# Mutating a minibinder against a suppressor of fused domain protein

The target was a suppressor of fused domain protein from Hyphomicrobiales.

Target sequence: MSDRRMTLPASHREKGEKPRAELMWYVREPTPEIIVNLRWLAELPFMDATWFGFGHRVPMPTPPVEGCDFRTFLFLTPIIETDQRIAEALMVENDPVEILTVNLISDAEYRFIKEKGLDPFFDMLDEEDYPPIFDPKRKSYL

Starting minibinder: MSEELRKLLEELAEIARKAAEKLGEVYIVLTRRRGDDGEEFYSVFLMRGLTDEEIKRLFPDDEEVIIRGRRR

Backbone model:
């Protein structure tokens, strides 16, 4: 998706948000379903004239992954040094590219973010020792 | 063997071909990683708009799986 600029408002650009993004997913099994979801997410900002950034959520009407009850995508950043190095090096047409990890969260977790904000939720992830590797059987913390 | 792996790679190649019909040339990149607990996992990317040289620069490890889809 980094080959196209997202619709990034000037106020966010001025705060240092990046006009291009690339998605990645930490998984135990790189199934076709993972790729189909990456492809669909990669088109969404360009269908909706919007942008993806750290902490953004995409709520779904039904769970997007078989065997996982969670319905909301959450974007975070890479935790592995090699992937962070790629994030630091990736430029497209002189634009920096934000590399975002794909995560799934529960309805309760999504409501918590809407009510309390991202910072308390990130504190919860730290307290729970959230494993950024996708586990479709992860229990909701809430 | 790797019959399950071979079948998976064939499925991913078909997905890459279908994606390329709409998006032009695409790459599915699978990189094997090891967590702090010693368990293996993958970083999975779906990328486009890069040259073969740029992909090799970003993912230089010969053990990385790169699946290229091309528009006909």
């Amino acid at each position: 998706m980094s080959d196209r600029r997202m619709t990034l408002p000037a106020s966010h650009r001025e705060k240092g948000e990046k006009p291009r993004a690339e998605l990645m997913w930490y998984v135990r099994e790189p199934t076709p379903e993972i790729i189909v979801n990456l492809r669909w997410l990669a088109e969404l900002p360009f269908m909706d004239a919007t942008w993806f950034g750290f902490g953004h959520r995409v709520p779904m009407p039904t769970p997007p992954v078989e065997g996982c009850d969670f319905r909301t995508f959450l974007f975070l950043t890479p935790i592995i040094e090699t992937d962070q190095r790629i994030a630091e090096a990736l430029m497209v047409e002189n634009d920096p590219v934000e590399i975002l990890t794909v995560n799934l969260i529960s309805d309760a977790e999504y409501r918590f973010i809407k009510e309390k904000g991202l910072d308390p939720f990130f504190d919860m992830l730290d307290e729970e020792d959230y494993p950024p590797i996708f586990d479709p059987k992860r229990k909701s913390y809430l | 063997m790797s019959e399950e792996l071979r079948k998976l790679l064939e499925e991913l190649a078909e997905i890459a071909r279908k994606a390329a019909e709409k998006l032009g040339e695409v790459y599915i990149v699978l990189t094997r990683r090891r967590g702090d607990d010693g368990e293996e996992f993958y970083s999975v990317f779906l990328m486009r708009g890069l040259t073969d040289e740029e992909i090799k620069r970003l993912f230089p490890d010969d053990e990385e799986v790169i699946i290229r889809g091309r528009r006909r």

All structures and effects described here were computed rather than measured, with each variant judged on its predicted interface.

## L30K

The L30K mutation, in the binder's first strand, ranked worse than the starting design. Leucine had rested against target P30, whereas lysine only grazed target T82, and the first helix's contacts shifted. A charged side chain was probably a poor partner for the nonpolar proline ring.

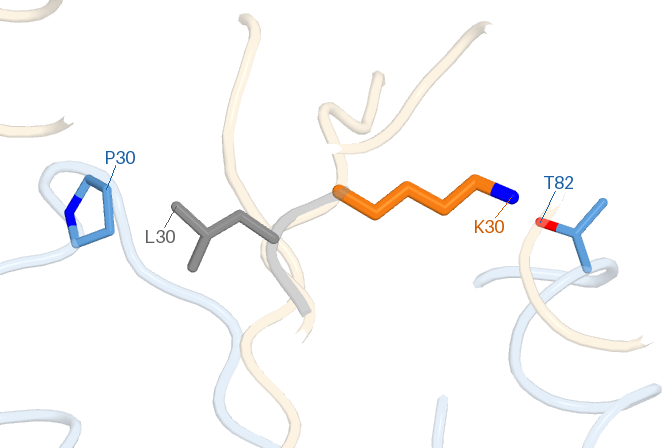
Binder L30K near target P30 and T82, with the old side chain gray, the new one orange and target residues blue. Here and below, any dashes link polar atoms that lie close in one sampled model; the discussion ignores those that don't recur across predictions.

## L12Q, Y42H and F59V

Together, L12Q, Y42H and F59V ranked far worse. Binder L12, in the first helix, had touched target P32, and loop residue F59 had met target I86. Binder Y42, in the second strand, had paired its backbone with target V27 and covered P30. All three replacements reduced nonpolar surface, but the variant could not be docked reliably, leaving the cause unresolved.

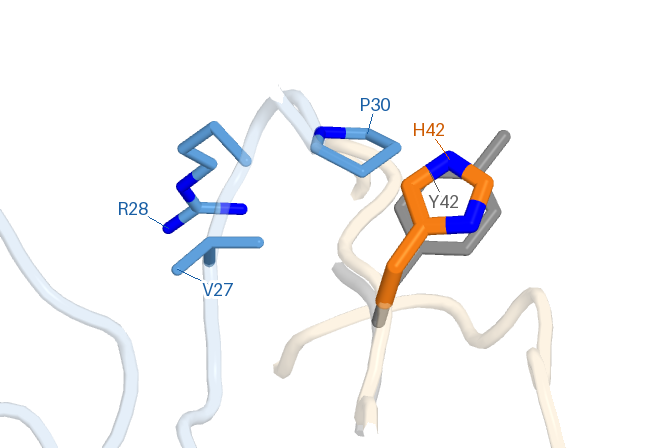
Binder Y42H with target V27, R28 and P30.

## M47F

With M47F in the second strand, the binder was predicted to bind more tightly, and this became the working design. Both side chains lay against target E22; the rigid ring may have fitted its aliphatic portion better. Small gains and losses elsewhere did not clearly explain the improvement.

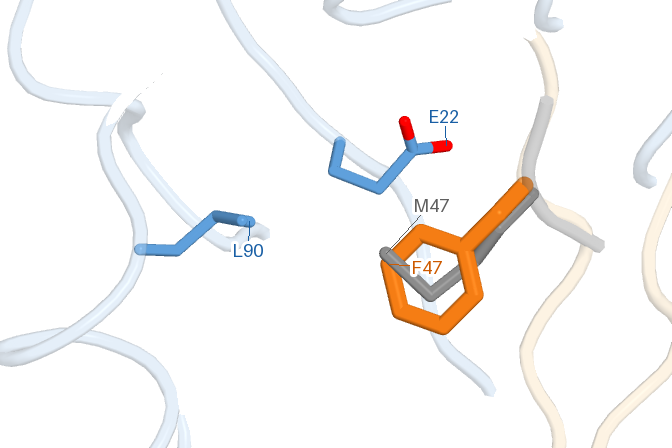
Binder M47F with target E22 and L90.

## L12F, L23Y and F47N

Combining L12F, L23Y and F47N gave a far worse ranking. In the binder's first helix, L12 had contacted target P32 and I35, while L23 had brushed target E43. Crowding by the two new rings, or loss of the ring beside target E22, could have been responsible, but no trustworthy model of the complex emerged.

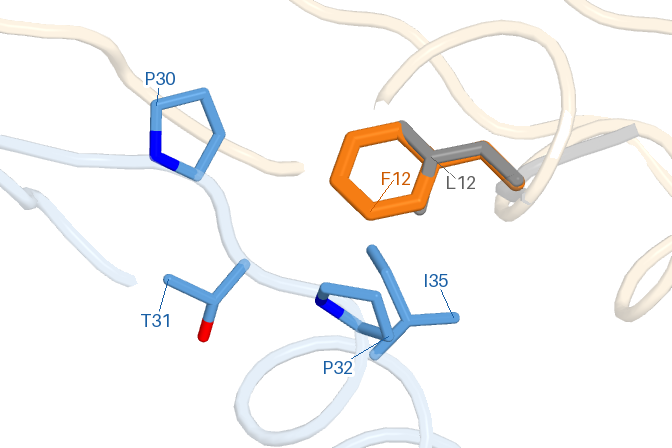
Binder L12F with target P30, T31, P32 and I35.

## L23N

On its own, L23N ranked better and joined M47F in the working design. Where leucine had hardly reached target E43, asparagine formed a hydrogen bond with it. A small polar group apparently suited this charged part of the target helix.

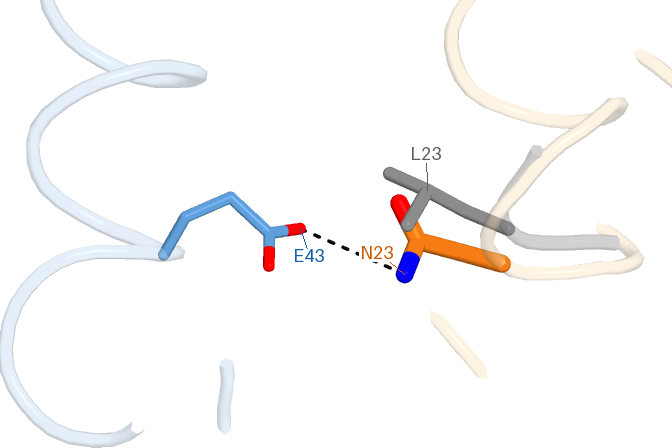
Binder L23N with target E43.

## E39D, L46I and F47H

The second-strand variant carrying E39D, L46I and F47H ranked far worse. Previously, binder E39 had formed a salt bridge with target R28, L46 had nestled against target L38 and R39, and F47 had met target E22. The new complex was too uncertain to show whether the shorter acid, altered branching or more polar ring mattered.

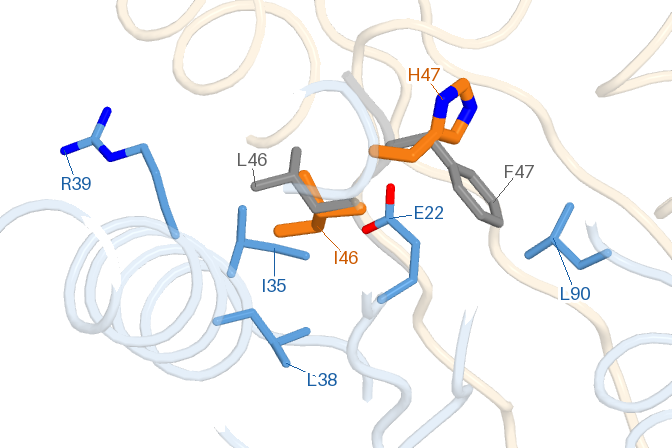
Binder L46I and F47H with target E22, I35, L38, R39 and L90.

## I15Y

Introducing I15Y into the first helix made the design rank worse. Isoleucine had spanned target P32, I35 and V36, but tyrosine kept only V36, and binder L8 and A19 also lost contacts. In these surroundings, the larger ring seemed to seat the helix less well.

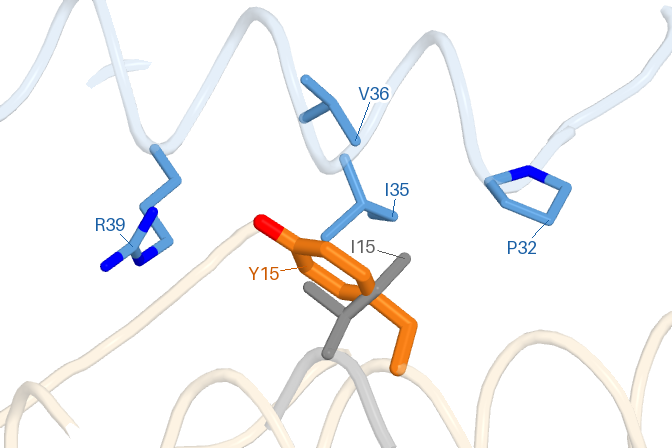
Binder I15Y with target P32, I35, V36 and R39.

## K22S, L46H and R48L

A far worse ranking followed K22S, L46H and R48L. Serine in the first helix gave up lysine's salt bridge to target E43, and leucine at the end of the second strand gave up arginine's bridges to target D3 and E43. Binder H46 kept the contacts with target L38 and R39 and added hydrogen bonds, while L48 made backbone bonds to the target's N-terminus and E22. The lost charge pairs may have outweighed these additions, though no mutation was isolated.

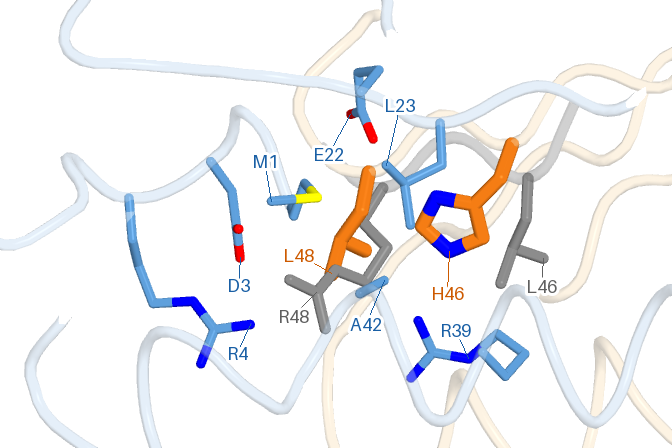
Binder R48L and L46H with target M1, D3, R4, E22, L23, R39 and A42.

## F41Q, R48E and L50I

The variant with F41Q, R48E and L50I was predicted to bind more weakly. Binder F41, in the second strand, had touched target Y26, I80 and I133; glutamine retained only I133. Reversing the charge at binder position 48 exchanged bridges to target D3 and E43 for one to R39, and loop residue I50 lost leucine's contact with target L90. Any of these could have contributed.

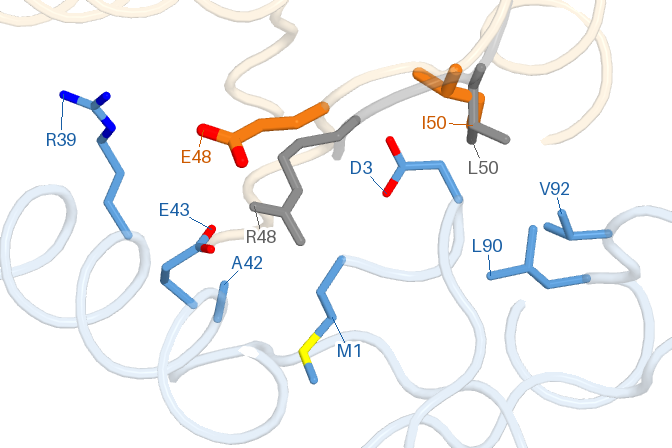
Binder R48E and L50I with target M1, D3, R39, A42, E43, L90 and V92.

## L46T

L46T ranked worse. Threonine still met target L38 and R39, added I35 and hydrogen-bonded to R39, but binder I15 and A19 lost contacts with that same helix. The extra hydrogen bond probably could not compensate for reduced hydrophobic bulk.

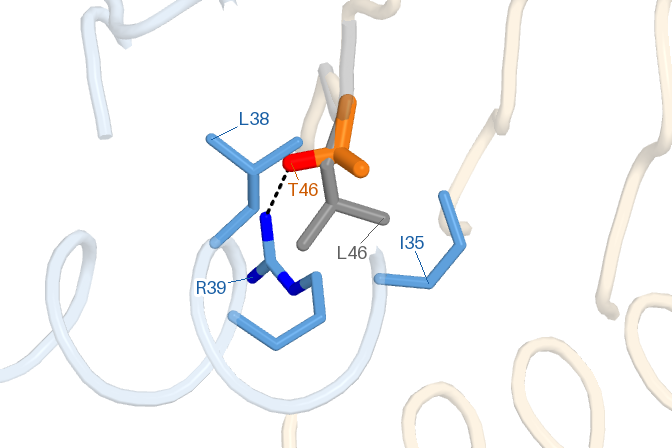
Binder L46T with target I35, L38 and R39.

## E39K

The charge reversal E39K left the ranking essentially unchanged and was not kept. Glutamate's salt bridge to target R28 disappeared, and lysine scarcely touched it. Binder D37, in the adjoining loop, formed a bridge to R28 instead, which may have offset the loss.

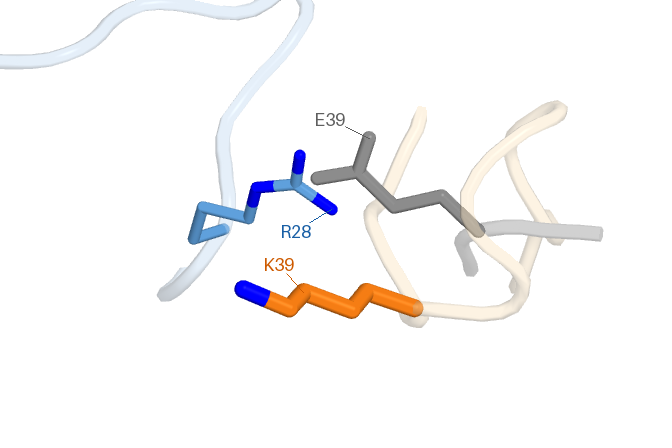
Binder E39K with target R28.

## K22R, L30A and E39K

Made together, K22R, L30A and E39K ranked worse. Binder R22 did not maintain lysine's bridge to target E43, A30 still touched target P30 with a much smaller side chain, and K39 again lost the bridge to target R28. Since E39K alone had been neutral, the other mutations were likelier causes, although no substitute bridge from binder D37 appeared this time.

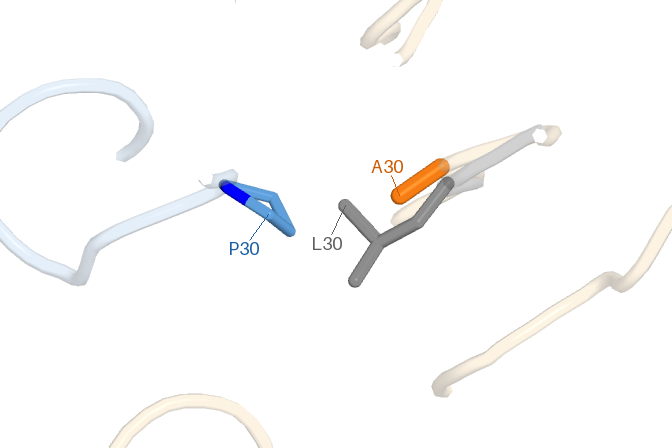
Binder L30A with target P30.

## F45A

The single mutation F45A was predicted to bind far more weakly. Phenylalanine, in the second strand, had lain against target M24, whereas alanine only skimmed target L23, M24 and L38. Binder S43 also lost its hydrogen bond to target D83, and L46 its contact with L38. The ring therefore seemed to anchor this stretch of strand.

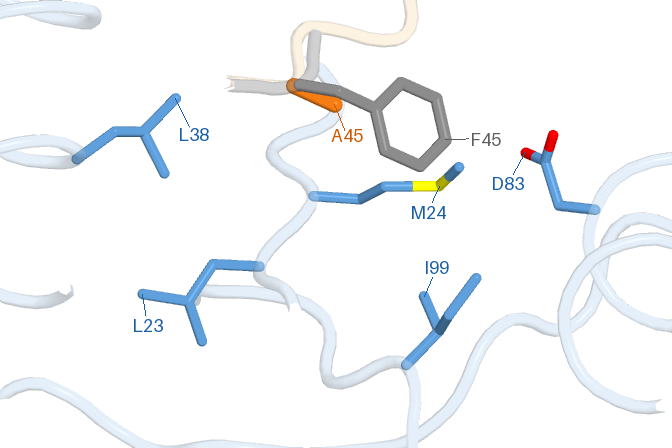
Binder F45A with target L23, M24, L38, D83 and I99.

## F59W

Enlarging a loop residue through F59W ranked worse. Both rings contacted target I86, so the added bulk found no new partner. The minor shifts elsewhere resembled those of the neutral E39K variant and did not explain the decline.

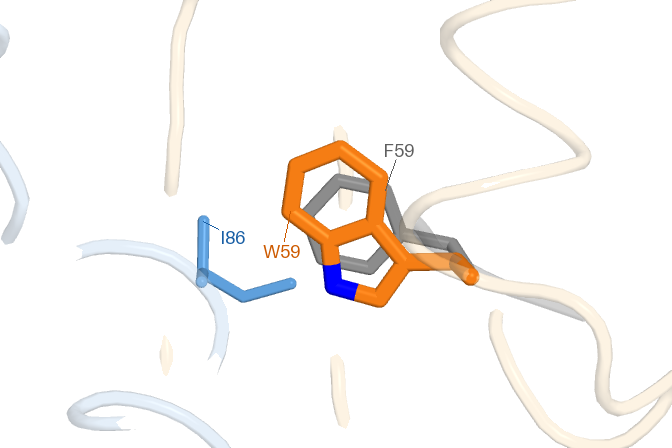
Binder F59W with target I86.

## I15Y, T31R and L46W

The combination of I15Y, T31R and L46W ranked better, and all three entered the working design. Threonine in the first strand had made no lasting target contact; arginine reached target T82, hydrogen-bonded to its backbone and formed a salt bridge with D83. Binder W46 added target I35 to the contacts with L38 and R39. Binder Y15 gave up target P32 but touched I35, V36 and R39, hydrogen-bonding to the last, as did binder N23.

Because I15Y alone had ranked worse, its effect either depended on its companions or was outweighed by them. None of the three could be credited individually.

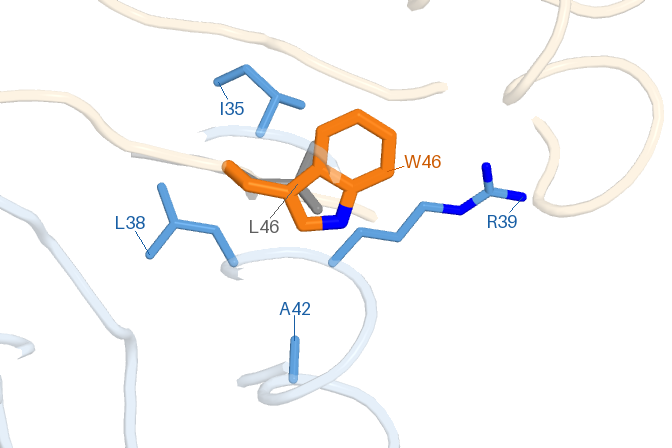
Binder L46W with target I35, L38, R39 and A42.

## Y15D

After Y15D, the binder was predicted to bind more weakly. Aspartate kept none of tyrosine's contacts with target I35, V36 and R39, and binder N23 lost its bond to R39. A short, charged side chain was presumably ill suited to this partly hydrophobic surface, despite the arginine nearby.

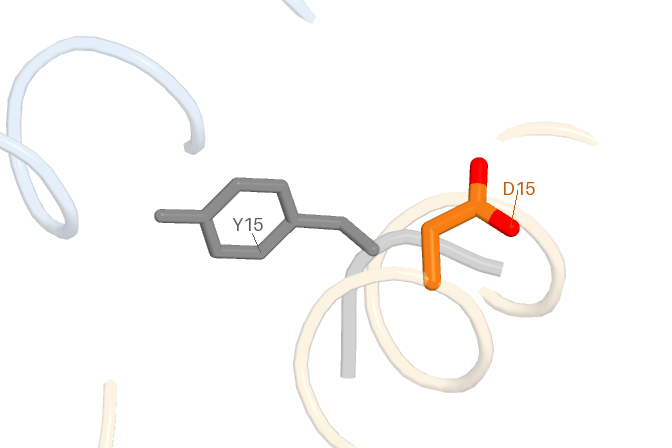
Binder Y15D, with the old binder overlaid on the new pose and no target residue close enough to draw.

## N23W, V44I and G49Y

With N23W, V44I and G49Y, the design ranked far worse. Tryptophan leaned on target R39 in place of asparagine's hydrogen bond. Isoleucine, in the second strand, preserved valine's backbone pairing with target W25 and contacts with P30 and L38, adding packing against W25, V27, I34 and I35. Tyrosine, replacing a loop glycine, pressed against the previously grazed target D3, while binder R48 lost its bridge to D3. Crowding and lost polar bonds were plausible causes; broader contact did not mean a better fit.

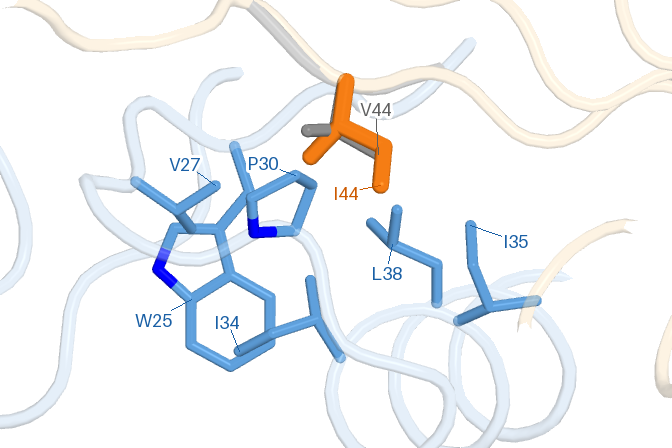
Binder V44I with target W25, V27, P30, I34, I35 and L38.

## The final design

The best design carried I15Y, L23N, T31R, L46W and M47F. It ranked far better than the start, and its interface was predicted with confidence.

Final sequence: MSEELRKLLEELAEYARKAAEKNGEVYIVLRRRRGDDGEEFYSVFWFRGLTDEEIKRLFPDDEEVIIRGRRR

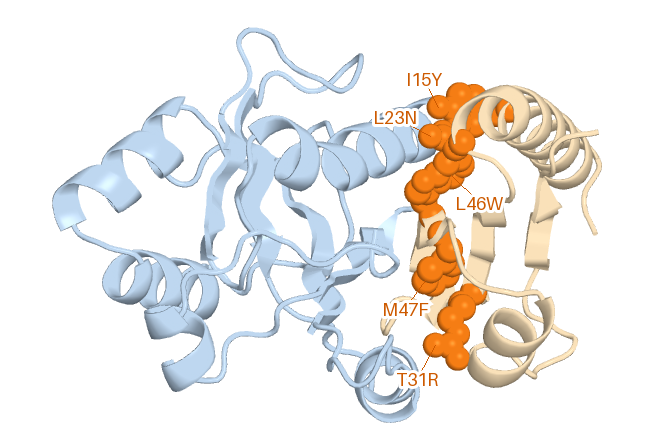
The final complex, with the target pale blue, the binder pale orange and side chains that differ from the start as orange spheres.

## What the target wants from a binder

The predictions favored a binder strand paired with the target's strand, through backbone bonds from binder Y42 and V44 to target V27 and W25. Aromatic side chains lined it: F45 against target M24 had the clearest support, F47 improved on methionine beside target E22, and F41 covered target Y26, I80 and I133.

Across the target surface from P30 to R39, the models preferred substantial nonpolar or aromatic groups: leucine at binder position 30, a bulky residue at 46, and isoleucine at 15, or tyrosine when accompanied by R31 and W46. Around the edges, the best design placed binder N23 by target R39, R31 and R33 by target D83, and R48 by target D3 and E43. Of these, only N23 was tested alone, and binder E39 appeared replaceable.

The predictions argued against shrinking binder F45 or position 46, putting lysine at 30 or aspartate at 15, and enlarging F59 to tryptophan. Extra hydrogen bonds or contacts did not reliably help when existing packing or salt bridges were lost.